Biochemist: The target is a glutaredoxin family protein from Wielerella bovis: MKKSSIMLFISLAMFACSSEVSYKTEDVQALAQSVKAHEITLYGTADCIYCTQAKQWLNQNQFAFTDCDINNNAQCAAQFKHHQGYGTPLIVIQRHGKQHIMRNGFDSDEFLLALQSGK

The starting nanobody, numbered sequentially like the target, is: QVQLQESGGGLVQAGGSLRLSCTYSGQTSSILAIGWFRQAPGKERETVATIRFVFGRTQYADAVKGRFTISRDNAKDTVYLEMNSLKPEDTAVYYCASREVFRRRGGYTNWGQGTQVTVSS

The predicted pose of the binder on its target:
């Protein structure tokens, strides 16, 4: 009988997610449900603050993705170089025969627009 | 490189209407958002309205909500600002600008030349 605990949890979540006003939740959730982990690869490092911020956004919006640590995985490092990566995070979106590479860090508008183009 | 061209400015009486056009060309697949901005003499440039190409989401400054509408015609590569119930304080040079994938930081980095809107009492 802890209905009060649910109400407090909802309040904290609303404060944490207040920056999401510019998107309809249904539109983002529909894209997230359609995406497989292998279709999104984030190349990064453990000490990369912008990598952490990108993964937080992806997790908060329930996007599956592959986390590829270029310092601790030789195949990830080779893939990063193959995509001509020169900074982290590098995000590669591969869907429906099309590829989009985000070379300037994570941007949620760019990410979502690339997913729509890849339908 | 995206090219932006504004049109549709002019002189109008208070209470009247104008529609501004922002035609974009060049590497248009790089565009994430188009915004309308305005600058009156002696004032800082301010945001009027923006449209994000993902989902077509719009945002408006409080001063123009309910009077102005931003829209996109993808077939014509044009973003419009429909301005109704115009007031003398809407007098300004209006600029369109684009936010693009080619910048390390976000923000509106590519700008048109501007079009004058003058609202007489």
């Amino acid at each position: 009988m802890k209905k009060s605990s649910i109400m407090l949890f909802i309040s904290l979540a609303m404060f944490a997610c207040s920056s999401e006003v510019s998107y309809k939740t249904e539109d983002v959730q529909a894209l997230a449900q359609s995406v497989k982990a292998h279709e999104i690869t984030l190349y990064g490092t453990a000490d990369c603050i912008y990598c952490t911020q990108a993964k937080q956004w992806l997790n908060q919006n329930q996007f599956a993705f592959t986390d590829c640590d270029i310092n601790n995985n030789a195949q990830c490092a080779a893939q990063f170089k193959h995509h001509q990566g020169y900074g982290t995070p590098l995000i590669v979106i591969q869907r429906h025969g099309k590829q989009h590479i985000m070379r300037n860090g994570f941007d949620s508008d760019e990410f979502l627009l690339a997913l729509q183009s890849g339908k | 490189q995206v090219q932006l061209q504004e049109s549709g400015g002019g002189l109008v009486q208070a209470g009247g209407s104008l529609r501004l056009s922002c035609t974009y060309s060049g590497q248009t697949s790089s565009i994430l958002a188009i915004g309308w901005f305005r600058q009156a003499p002696g004032k800082e440039r301010e945001t009027v309205a923006t449209i994000r190409f993902v989902f077509g989401r719009t945002q408006y400054a409080d001063a123009v909500k309910g009077r102005f509408t931003i829209s996109r015609d993808n077939a014509k590569d044009t973003v419009y600002l429909e301005m109704n119930s115009l007031k003398p304080e809407d007098t300004a040079v209006y600029y369109c600008a684009s936010r693009e994938v080619f910048r390390r930081r976000g923000g509106y980095t590519n700008w048109g030349q501007g079009t004058q809107v003058t609202v007489s009492s």

Structural biologist: Every structure and outcome here is a computer prediction, with nothing measured at the bench.

Biochemist: What do Q59S and R99K do to the nanobody?

Structural biologist: Predicted binding is weaker than for the starting design, which remains our reference. In CDR3, R99 forms salt bridges with target D107 and D109, while Q59 in CDR2 has no lasting contact. Lysine keeps the charge but may not span both carboxylates as arginine can. However, the variant has no reliable pose, and either mutation could be responsible.

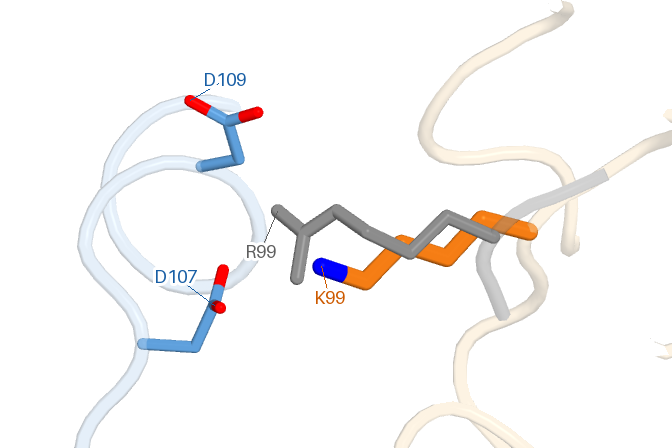
R99K near target D107 and D109, with the old side chain gray, the new one orange and target residues blue. Only one of the repeated predictions is pictured each time, with dashes for its possible hydrogen bonds; the description keeps to bonds found in a majority of the models.

Biochemist: How about L32N with R52L?

Structural biologist: That design underperforms in silico. In the reference, L32 in CDR1 rests against target D109 and E110, and R52 in CDR2 pairs with that same aspartate. The model cannot place the variant confidently, but losing nonpolar packing, a complementary charge or both could explain the drop.

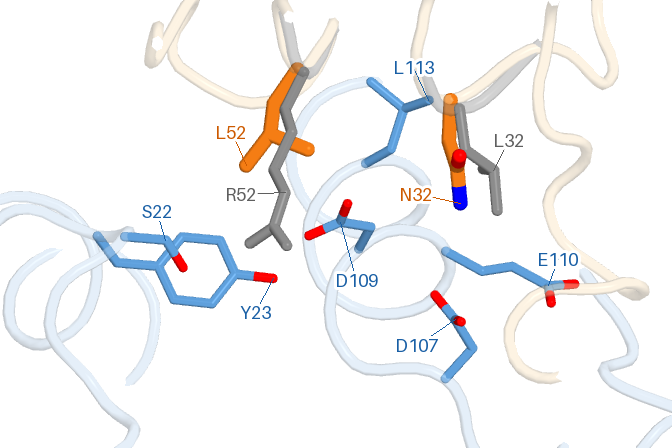
R52L and L32N overlaid on the reference pose, near target Y23, D109 and E110.

Biochemist: And V54F alone?

Structural biologist: The nanobody is far less likely to bind, by the model. V54 in CDR2 nestles among target Y23, D109, L112 and L113. With phenylalanine no convincing pose emerges, suggesting that this largely hydrophobic spot lacks room for a ring.

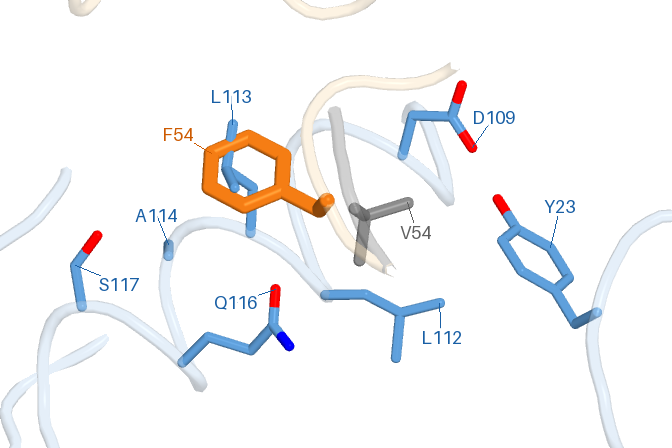
V54F overlaid on the reference pose, among target Y23, D109, L112 and L113.

Biochemist: What happens with F102Y?

Structural biologist: Predicted binding is essentially unchanged, so the reference stays. Either ring at this CDR3 position only grazes target N104, so the added hydroxyl seems to have little to do.

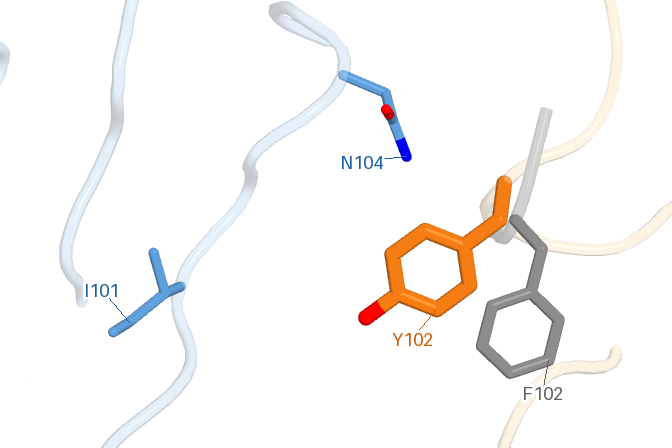
F102Y beside target I101 and N104.

Biochemist: What about G56D with F102G?

Structural biologist: This design outperforms the reference in silico by a wide margin and replaces it. Position 56 in CDR2 makes no steady contact before or after, and position 102 still only brushes target N104. The contacts don't explain the gain, and neither mutation can be credited alone.

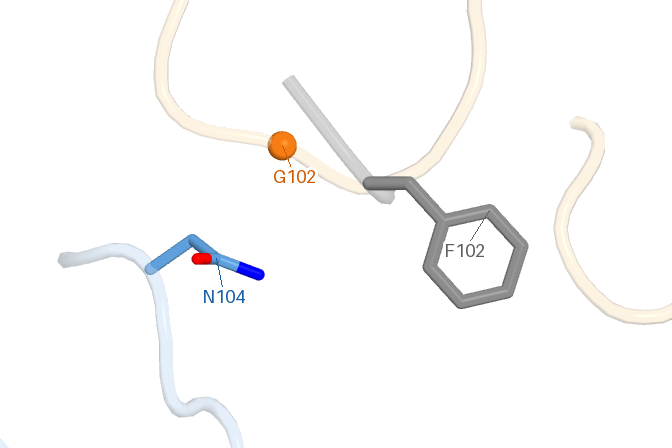
F102G near target N104, with the earlier binder overlaid on the new pose.

Biochemist: On that background, what does V54K do?

Structural biologist: Predicted binding is much weaker, with no dependable pose. Lysine would put a long, charged side chain where valine meets target Y23, L112 and L113, and nearby D109 apparently cannot compensate. Together with V54F, this suggests a need for something small and nonpolar.

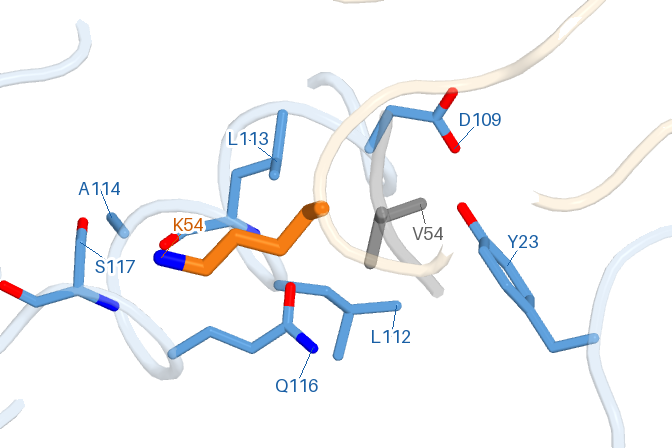
V54K overlaid on the reference pose, among target Y23, D109, L112 and L113.

Biochemist: And R99Q?

Structural biologist: By the model, it is less likely to bind. Neutral glutamine loses the salt bridges to target D107 and D109 and finds no steady partner. The pose shifts, separating binder L32 from target E110 and binder F53 from target L113. Arginine probably helps anchor the nanobody on this acidic patch.

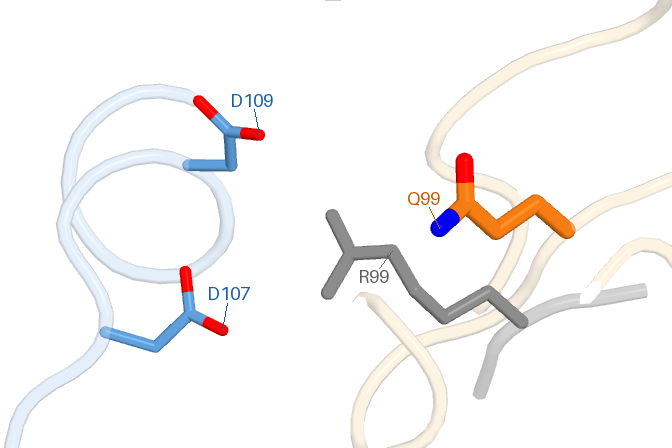
R99Q beside target D107 and D109.

Biochemist: How do L32Q and R105Q fare?

Structural biologist: They underperform badly in silico, leaving the pose uncertain. R105 in CDR3 has no stable contact in the reference, whereas L32 lies against target D109 and E110. A polar amide may replace leucine poorly, as L32N also hints, but neither design isolates that position.

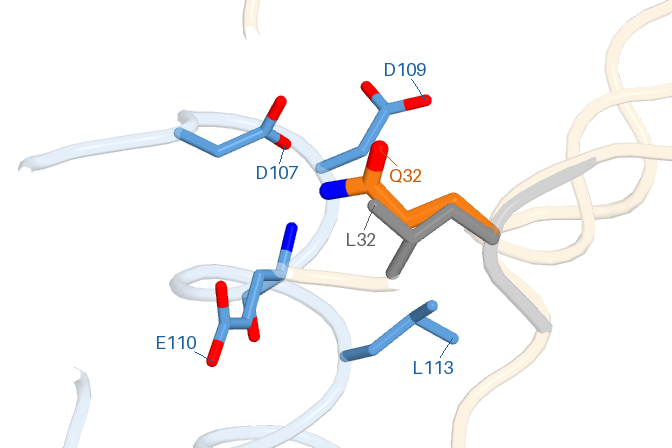
L32Q overlaid on the reference pose, near target D109 and E110.

Biochemist: What about Q59L with G102N?

Structural biologist: Predicted binding is weaker. Unlike the glutamine, L59 settles against target S19, E20 and V21, and binder N102 turns a glancing contact with target N104 into a hydrogen bond. The pose also shifts. These local gains don't explain the decline, and they show that added contacts need not improve a design.

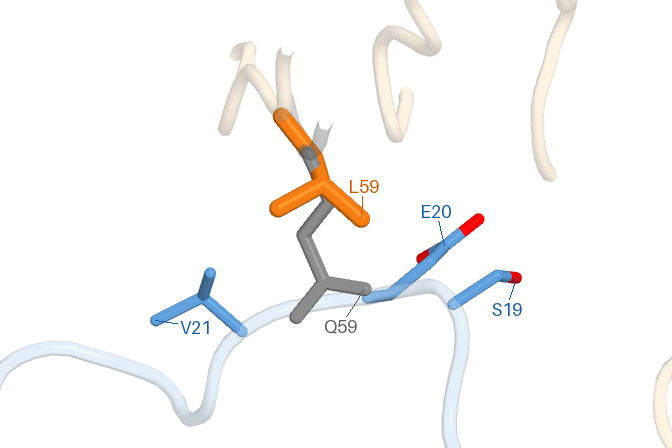
Q59L beside target S19, E20 and V21.

Biochemist: And F55N with Q59D?

Structural biologist: The model makes this design much less likely to bind and finds no trustworthy pose. F55 in CDR2 normally covers target Y23, D27, L31 and Q116, a surface that small, polar asparagine probably cannot fill. Q59 has no steady contact to lose, though its new negative charge could also matter.

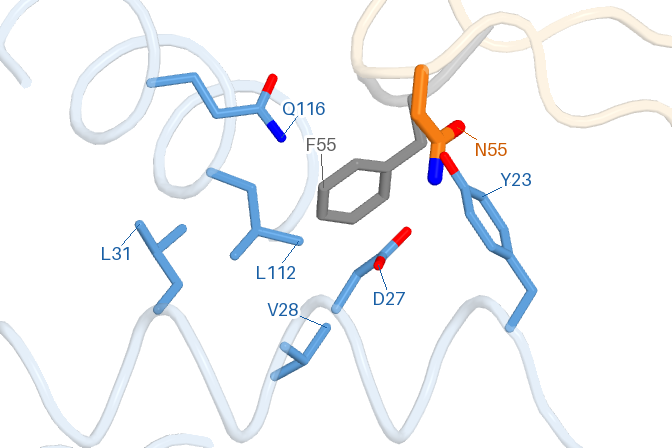
F55N among target Y23, D27, L31 and Q116.

Biochemist: What does I31F do?

Structural biologist: It makes predicted binding far weaker. Both side chains at this CDR1 position only skim target L113, but the nanobody shifts. Its R52 gains contact with target V21, while V54 loses target D109 and R99 loses its bridge to target D107. The bulkier ring may disturb the interface indirectly by reshaping the loop.

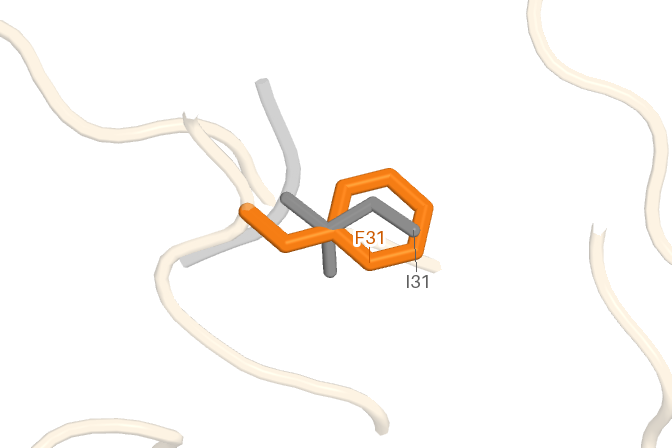
I31F, with the earlier binder overlaid on the new pose and no target residue close enough to draw.

Biochemist: How about R52W with V101H?

Structural biologist: The pair underperforms the reference in silico. R52 hydrogen-bonds to target Y23 and bridges to D109; tryptophan instead leans on target E20 and V21. In CDR3, H101 keeps valine's contact with target E110 and adds L113. The pose shifts, giving R99 a bridge to target E20 but costing binder L32, F53 and V54 some packing. The lost charge at 52 is a plausible, unproven cause.

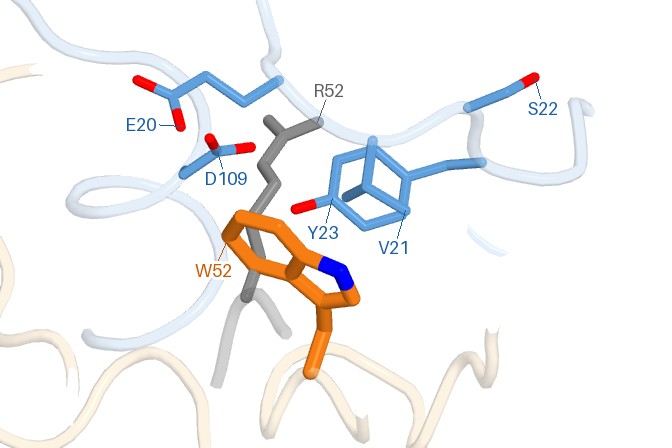
R52W near target E20, V21, Y23 and D109.

Biochemist: And R57K?

Structural biologist: It performs about the same in silico and is not kept. R57 in CDR2 hydrogen-bonds to the target backbone at V21 and S22 and touches Y23, while lysine simply rests on V21. Those hydrogen bonds therefore seem dispensable.

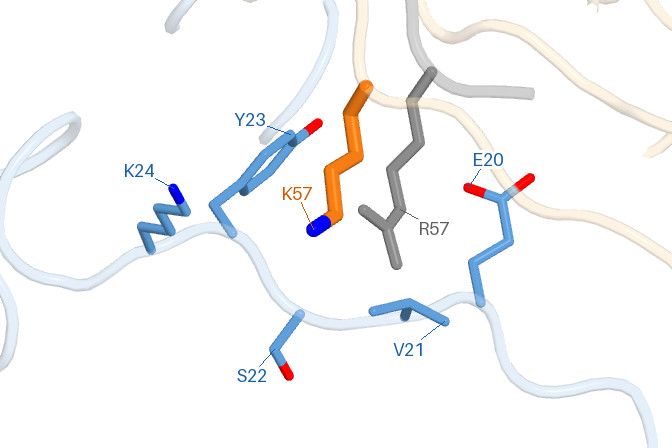
R57K beside target V21, S22 and Y23.

Biochemist: What about F55T with R57M?

Structural biologist: Predicted binding is much weaker. Threonine scarcely reaches target Y23 and K24, and methionine holds no steady contact. In the shifted pose, CDR3 gains contacts with target E110 and Y50, but binder R52 loses its hydrogen bond to target Y23. Both designs lacking F55 fare very poorly, which points to its broad aromatic packing, although each carries another mutation.

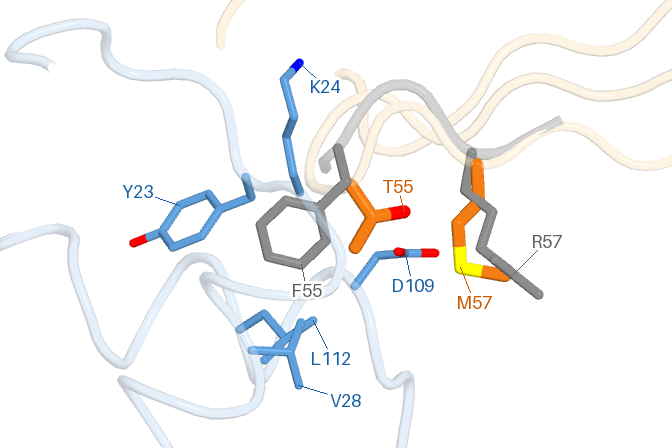
F55T and R57M near target Y23 and K24, with the earlier binder overlaid on the new pose.

Biochemist: What happens with R103S?

Structural biologist: The design is more likely to bind, by the model, and becomes the reference. R103 in CDR3 hardly touches target N104, and serine has no steady partner. Elsewhere, binder R52 gains a hydrogen bond to the backbone of target V21, and binder Q59 packs against that valine, so the benefit may be indirect.

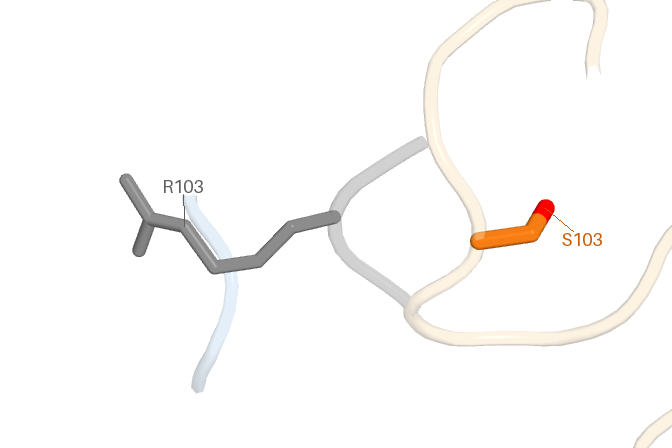
R103S, with the earlier binder overlaid on the new pose and no target residue close enough to draw.

Biochemist: And R52K with G107E?

Structural biologist: Predicted binding is stronger, and both mutations are kept. Lysine gives up arginine's hydrogen bonds to target V21 and Y23, but retains the salt bridge to D109 and adds one to E20. Binder V54 loses contact with target D109, and binder position 107 in CDR3 has no steady contact either way. Linking the target's acidic residues could explain the gain, though G107E may contribute.

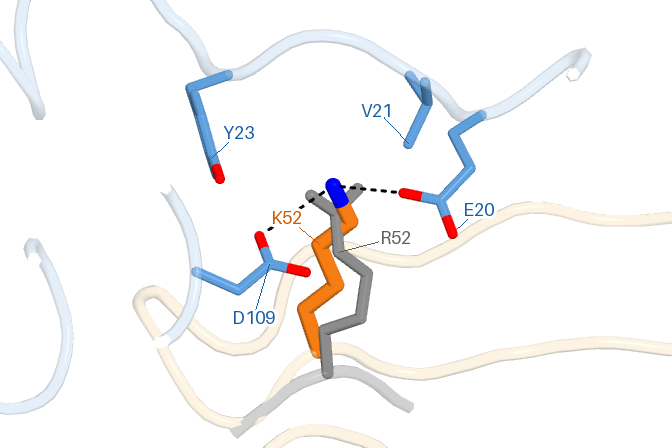
R52K among target E20, V21, Y23 and D109.

Biochemist: Which design is best overall?

Structural biologist: The one carrying R52K, G56D, F102G, R103S and G107E, which far outperforms the start in silico and has a confidently predicted interface: QVQLQESGGGLVQAGGSLRLSCTYSGQTSSILAIGWFRQAPGKERETVATIKFVFDRTQYADAVKGRFTISRDNAKDTVYLEMNSLKPEDTAVYYCASREVGSRRGEYTNWGQGTQVTVSS

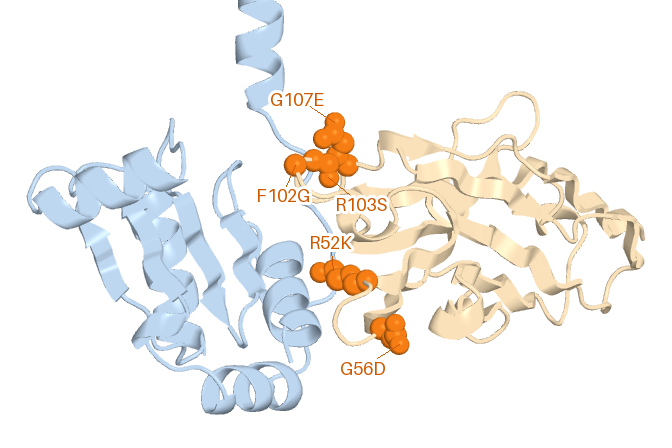
The final complex, with the target pale blue, the binder pale orange and side chains that differ from the start as orange spheres.

Biochemist: So what does this target want from a binder?

Structural biologist: The predictions favor positive charges facing its acidic residues: arginine at binder position 99 for target D107 and D109, and lysine at 52 for target E20 and D109. Alongside these, they favor well-fitted nonpolar packing: a small valine at 54 against target L112 and L113, probably an aromatic ring at 55 over target Y23, V28 and L31, and probably leucine at 32 against target D109 and E110. Binder F53 and V101 add packing, and position 57 accepts arginine or lysine. Serine is favored at 103, as is glycine at 102 when paired with D56.

The predictions argue against bulk or charge at 54, phenylalanine at 31 and loss of the charge at 99. Less certainly, they disfavor polar replacements at 32 or 55 and uncharged ones at 52.